Designing a nanobody against a bacterial BrnT family toxin

The target is a bacterial BrnT family toxin: MPSDIVCTVQENYVEHYSLGMEFEWDETKAATNQKKHGVSFEEAKTVFDNPLALIFDDEEHSVDEHREIIIGHSRNNRLLLVSYTERPNAIRIISARLATRREREDYEQNAF

The starting nanobody, numbered sequentially along its chain: EVQLVESGGGLVQAGGSLRLSCVASGITGKLRSMAWYRQPPGNERDWVATIVASVTNYADSVKGRFTVSRDNAKNTLYLQMNSLEPEDTATYYCWDVNRNIWGQGTLVTVSS

Computed backbone of the complex, before any changes:
């Protein structure tokens, strides 16, 4: 899907908003996640564009690598929880799902 | 106890540059989802930039001229402002989104 995301190489086409941060994921896990949770990883990455997103450590799953959870509305205006890890030059999305009712209530209290 | 203190504002001529700093004190842990907002004289507070898990986003009016960054070793958020215009005149505030804490603001005045 492609094409003019590719790159700007001139100063007036500075890619600071995309520089140094790319997203990656396992395509098989993305397909499984879509079937299980109804959330594509393409949608999940849009949560990172939301200025109201909140980030928490995932201490339960941070044994071998540091995992975090981001909570926020996607571009499709759905409140998602996205599990990810930060790699040197990328964010690796591990899973994504809709917030439960309780999680939405908690998010709305903290956001206000 | 938790406080955000902005600094680096001042008077600058159009075309000039300033670097704003926002130092967080009294926190446990690291800076997570952070943002810069600004309030022009007599106007509402407007979003300027966010940094969420190292993903940066900018208002259209500052894109390509401003750069947000974060140094978690120093618990400091930065806003590098280049090619300043008189319309950038405002009080600039940093916001710790997770903790819902605002700084006191630092005034930037851009003269023509």

All the structures and effects we discuss come from computer predictions of how the two chains meet, not from measurement.

We begin in the nanobody's CDR2, with asparagine in place of Ser54 and glutamine in place of Asn57. Predicted binding is reduced. Gln57 adds a hydrogen bond to the target's Asp49, but Asn54 only grazes the target's Glu86, to which serine was hydrogen-bonded. That loss may outweigh the gain, though the two replacements cannot be separated.

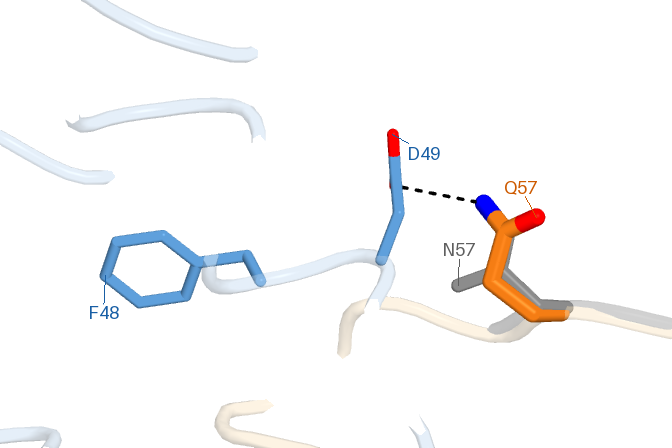
Glutamine in place of Asn57, near the target's Phe48 and Asp49, with the old side chain gray, the new one orange and target residues blue. Dashes in these pictures mark polar contacts in a single prediction; some don't hold up in repeat predictions, and the text doesn't count them.

Next come asparagine in place of Arg32, in CDR1, and threonine in place of Ser54. Predicted binding is essentially unchanged. Asn32 still touches the target's Ile55 but loses arginine's salt bridges to Asp57 and Glu68, while Thr54 trades the Glu86 bond for contact with the target's Met21. Either these polar contacts are dispensable or the new packing compensates. We keep the starting design.

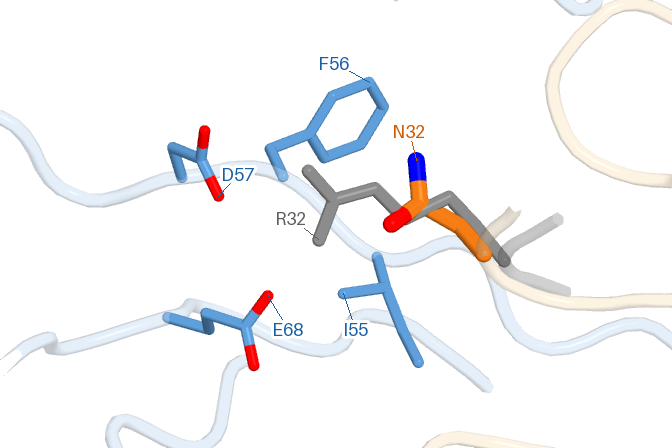
Asparagine in place of Arg32, with the target's Ile55, Asp57 and Glu68.

With tryptophan in place of Val52, in CDR2, the variant ranks far lower. Valine rests against the target's Ile55, and with tryptophan the model finds no reliable arrangement of the complex. The large ring system probably has no room here.

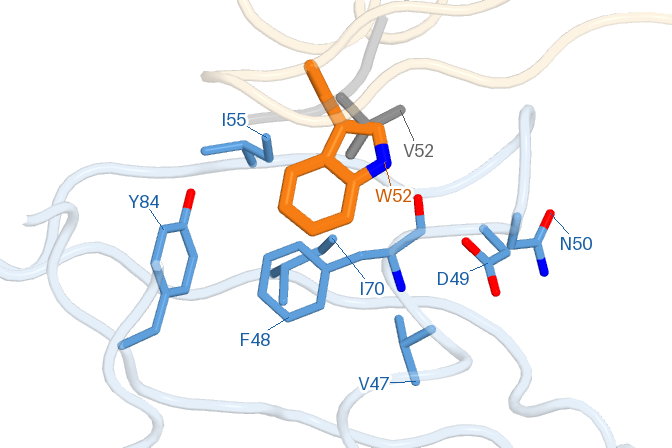
Tryptophan in place of Val52, laid onto the earlier pose, near the target's Phe48, Ile55 and Ile70.

Isoleucine in place of Ala53 in CDR2, with glycine in place of Asn100 in CDR3, is predicted to weaken binding sharply. The nanobody's placement becomes uncertain. Ala53 sits against the target's Phe48 and Tyr84, whereas Asn100 has no consistent partner, so crowding at position 53 is the likelier cause.

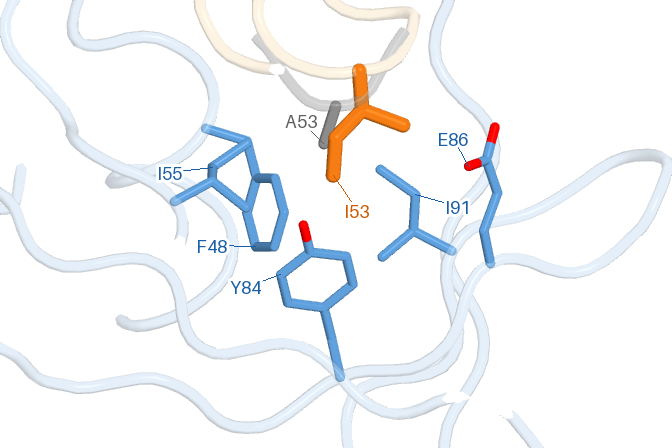
Isoleucine in place of Ala53, near the target's Phe48 and Tyr84.

In CDR1, glycine in place of Arg32 and aspartate in place of Ser33 are computed to be highly unfavorable, and no dependable complex emerges. Arginine's packing and salt bridges are gone, and Ser33, which hydrogen-bonds to the backbone of the target's Ala53, becomes an acid facing an already acidic region. Either could be responsible.

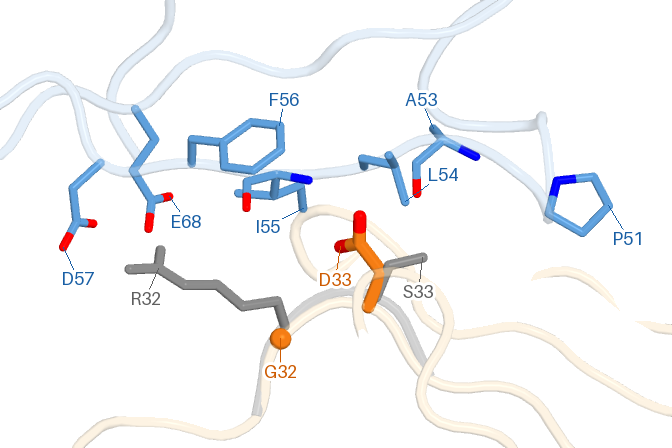
Glycine in place of Arg32 and aspartate in place of Ser33, laid onto the earlier pose, with the target's Ala53, Ile55, Asp57 and Glu68.

Threonine in place of Val52 ranks about level with the working design, which stays as it is. Threonine keeps the contact with the target's Ile55 and also reaches Ile70. It has nearly valine's shape, suggesting that size matters more here than polarity.

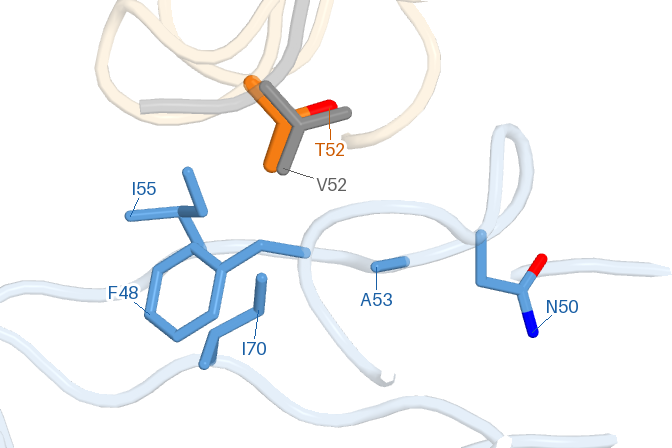
Threonine in place of Val52, with the target's Ile55 and Ile70.

Now take lysine in place of Arg32 and isoleucine in place of Ser54. Predicted binding is improved, and this becomes the working design. Lysine preserves the contact with the target's Ile55 and the salt bridges to Asp57 and Glu68. Isoleucine gives up the hydrogen bond but nestles among the target's Met21, Glu86, Asn89, Ala90 and Ile91. This broader, largely nonpolar contact plausibly explains the gain, although the replacements arrive together.

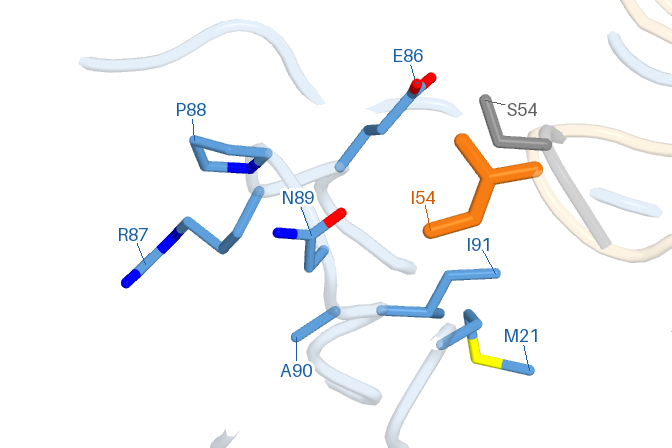
Isoleucine in place of Ser54, among the target's Met21, Glu86, Asn89, Ala90 and Ile91.

Threonine in place of Ser33 scores below the new working design. Both side chains hydrogen-bond to the backbone of the target's Ala53, so the contacts do not explain the drop. Perhaps the extra methyl group is awkward to fit.

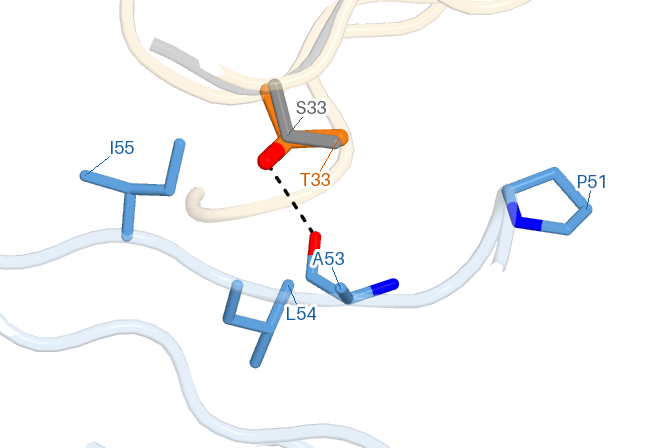
Threonine in place of Ser33, beside the target's Ala53.

Serine in place of Val97, in CDR3, is predicted to strengthen binding, and we carry it forward. Valine leans on the target's Leu54; serine instead hydrogen-bonds to the backbone of the target's Ala53. The nanobody's Asn57 also gains a hydrogen bond to the target's Asp49. A small hydroxyl seems to suit this exposed backbone better than a nonpolar group.

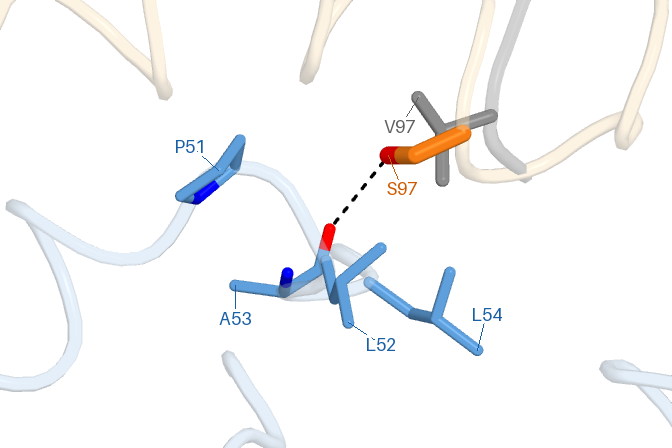
Serine in place of Val97, with the target's Ala53 and Leu54.

With leucine in place of Trp95, also in CDR3, predicted binding is greatly reduced. Tryptophan lies against the target's Leu52, whereas leucine makes no lasting contact, and the nanobody's Ser97 loses its backbone hydrogen bond. In this setting, the large ring may help hold CDR3 against the target.

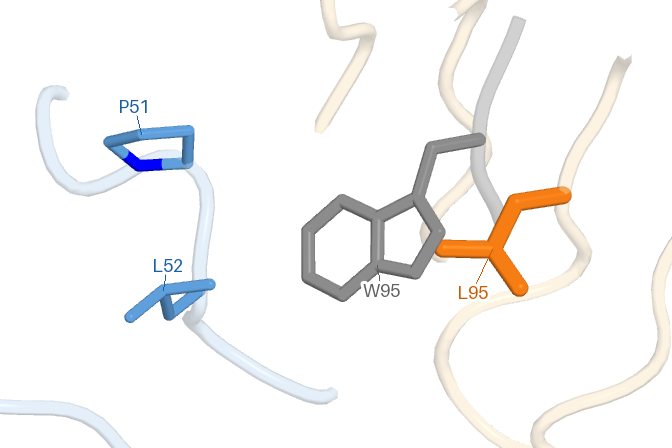
Leucine in place of Trp95, near the target's Pro51 and Leu52.

Valine in place of Ile54 ranks much lower. It still meets the target's Met21 and Ile91, but no longer Glu86, Asn89 or Ala90, and the nanobody's Val55 slips off Met21. Only a methylene group is missing, so isoleucine's reach appears to matter.

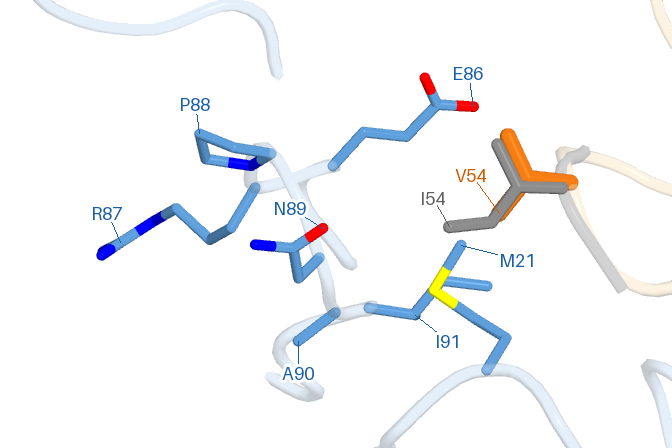
Valine in place of Ile54, with the target's Met21, Glu86, Asn89, Ala90 and Ile91.

Arginine in place of Ile54 is computed to be strongly unfavorable. Yet it touches the target's Met21, forms a salt bridge with Glu86, and hydrogen-bonds to the backbone of Arg87, Pro88 and Ala90. The contact with Ile91 disappears, and the new bonds may not repay the cost of taking a charged group out of water. More polar contacts need not mean a better fit.

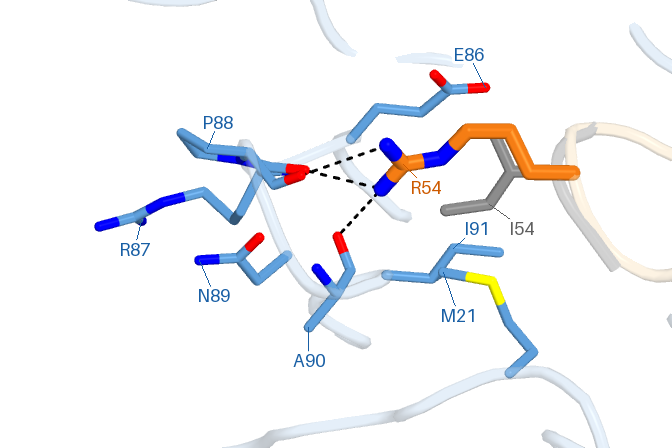
Arginine in place of Ile54, with the target's Met21, Glu86, Arg87, Pro88 and Ala90.

Aspartate in place of Lys32, with tryptophan in place of Ala53, scores far below the working design. The model cannot settle on a complex. Aspartate would bring negative charge toward the target's Asp57 and Glu68, and tryptophan would crowd Phe48 and Tyr84, so both are suspect.

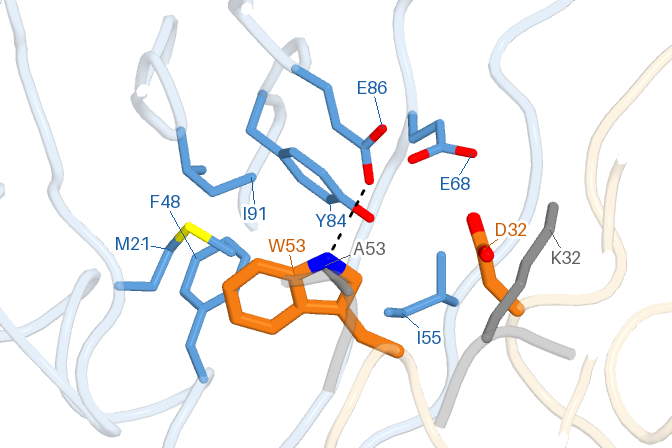
Tryptophan in place of Ala53 and aspartate in place of Lys32, with the target's Phe48, Glu68 and Tyr84.

For alanine in place of Ile54 and serine in place of Asn98, in CDR3, predicted binding is severely reduced, with no trustworthy structure. Alanine removes most of isoleucine's packing surface. Asn98 touches the target's Leu54 and Ile55 and hydrogen-bonds to the Ile55 backbone, which serine may be too short to do. We cannot apportion the loss.

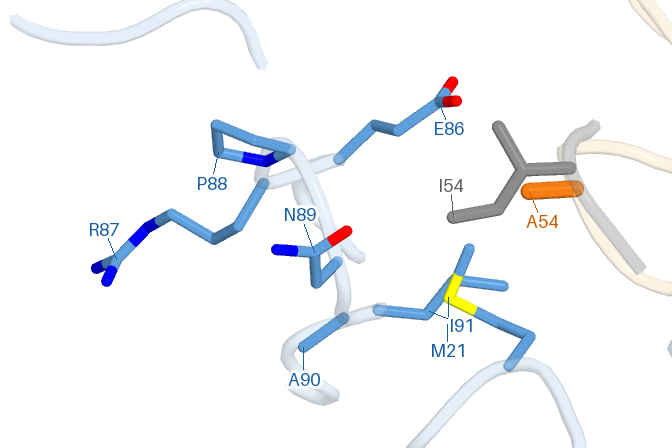
Alanine in place of Ile54, near the target's Met21, Glu86, Ala90 and Ile91.

Alanine in place of Thr50 in CDR2, with leucine in place of Trp95, ranks higher and becomes the working design. Ala50 keeps threonine's contact with the target's Pro51, while Leu95 only brushes Leu52. The nanobody's framework residue Trp47 gains contact with Pro51, its Asn57 bonds to the target's Phe48 backbone, and its Ser97 switches from the backbone of Ala53 to that of Pro51. Leu95 alone was very unfavorable, so Ala50 changes its effect, perhaps by letting the nanobody settle differently around Pro51. Ala50 is not tested alone.

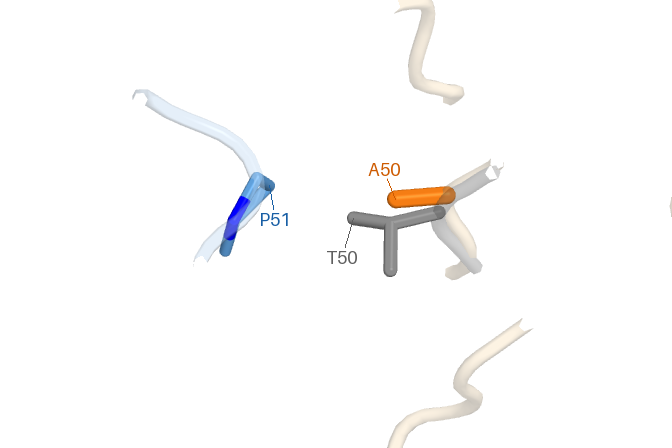
Alanine in place of Thr50, beside the target's Pro51.

Arginine in place of Lys32 and tyrosine in place of Ser33 are predicted to weaken binding drastically. No convincing complex is found. Arginine made the same contacts as lysine in the starting design, so suspicion falls on tyrosine, whose ring may not fit where serine meets the target's Ala53 backbone.

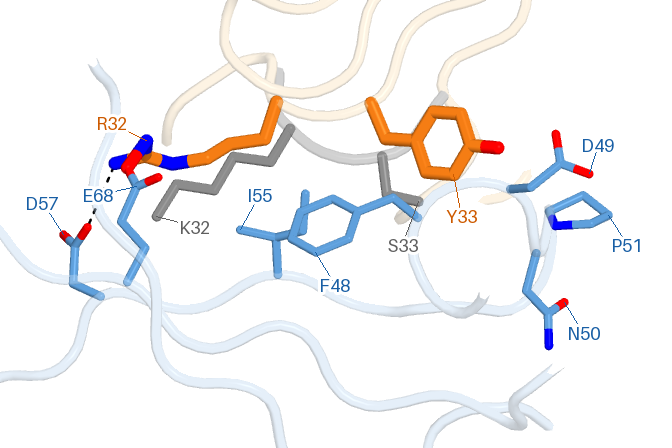
Arginine in place of Lys32 and tyrosine in place of Ser33, with the target's Pro51, Ile55, Asp57 and Glu68.

Leucine in place of Asn98 scores well below the working design, a large drop. Leucine still touches the target's Leu54 but loses both the packing and the backbone hydrogen bond at Ile55. The nanobody's Lys32 swaps its salt bridge with Asp57 for one with Glu86, and its Val52 gains contact with Ile55, suggesting a shifted interface. Asparagine's amide probably provides an anchor that a similarly sized hydrocarbon cannot.

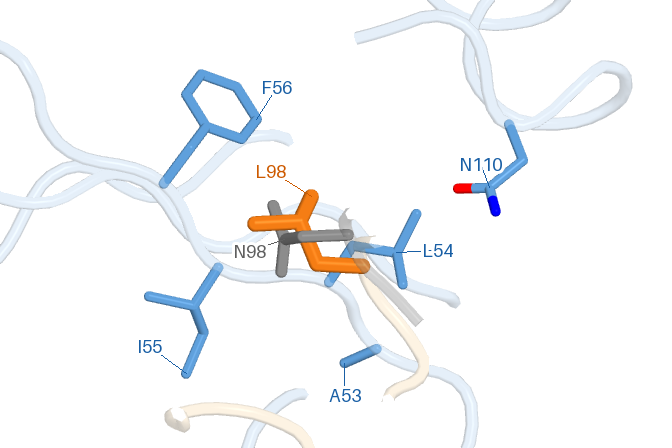
Leucine in place of Asn98, with the target's Leu54 and Ile55.

The best design overall thus carries Lys32, Ala50, Ile54, Leu95 and Ser97. It ranks far above the start, and its interface is predicted with confidence.

Its sequence is: EVQLVESGGGLVQAGGSLRLSCVASGITGKLKSMAWYRQPPGNERDWVAAIVAIVTNYADSVKGRFTVSRDNAKNTLYLQMNSLEPEDTATYYCLDSNRNIWGQGTLVTVSS

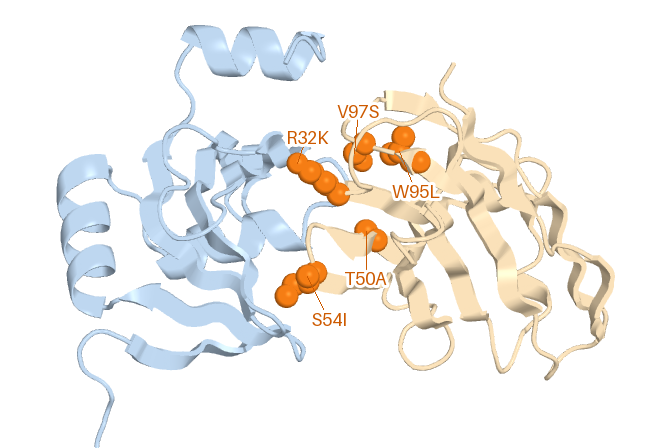
The final complex, with the target pale blue, the nanobody pale orange and side chains that differ from the start as orange spheres.

So what does this target want from a binder? The predictions favor close nonpolar packing from CDR2: isoleucine at 54 against the target's Glu86, Ala90 and Ile91, valine at 55 against Met21 and Phe48, and compact residues at 52 and 53 beside Phe48. They also favor small polar side chains that meet the target's backbone, with the nanobody's Ser33, Asn57, Ser97 and Asn98 bonding to the target's Ala53, Phe48, Pro51 and Ile55, respectively.

A positive residue at binder position 32 complements the target's Asp57 and Glu68, though its salt bridges may not be essential. Around the target's Pro51, the predictions favor the nanobody's Trp47 with Ala50 and Leu95 as a pair. They argue against Leu95 while Thr50 remains, shortening or charging Ile54, and putting leucine at 98. Bulk at 52 is disfavored, and so, less certainly, are bulk at 33 or 53 and acids at 32 or 33.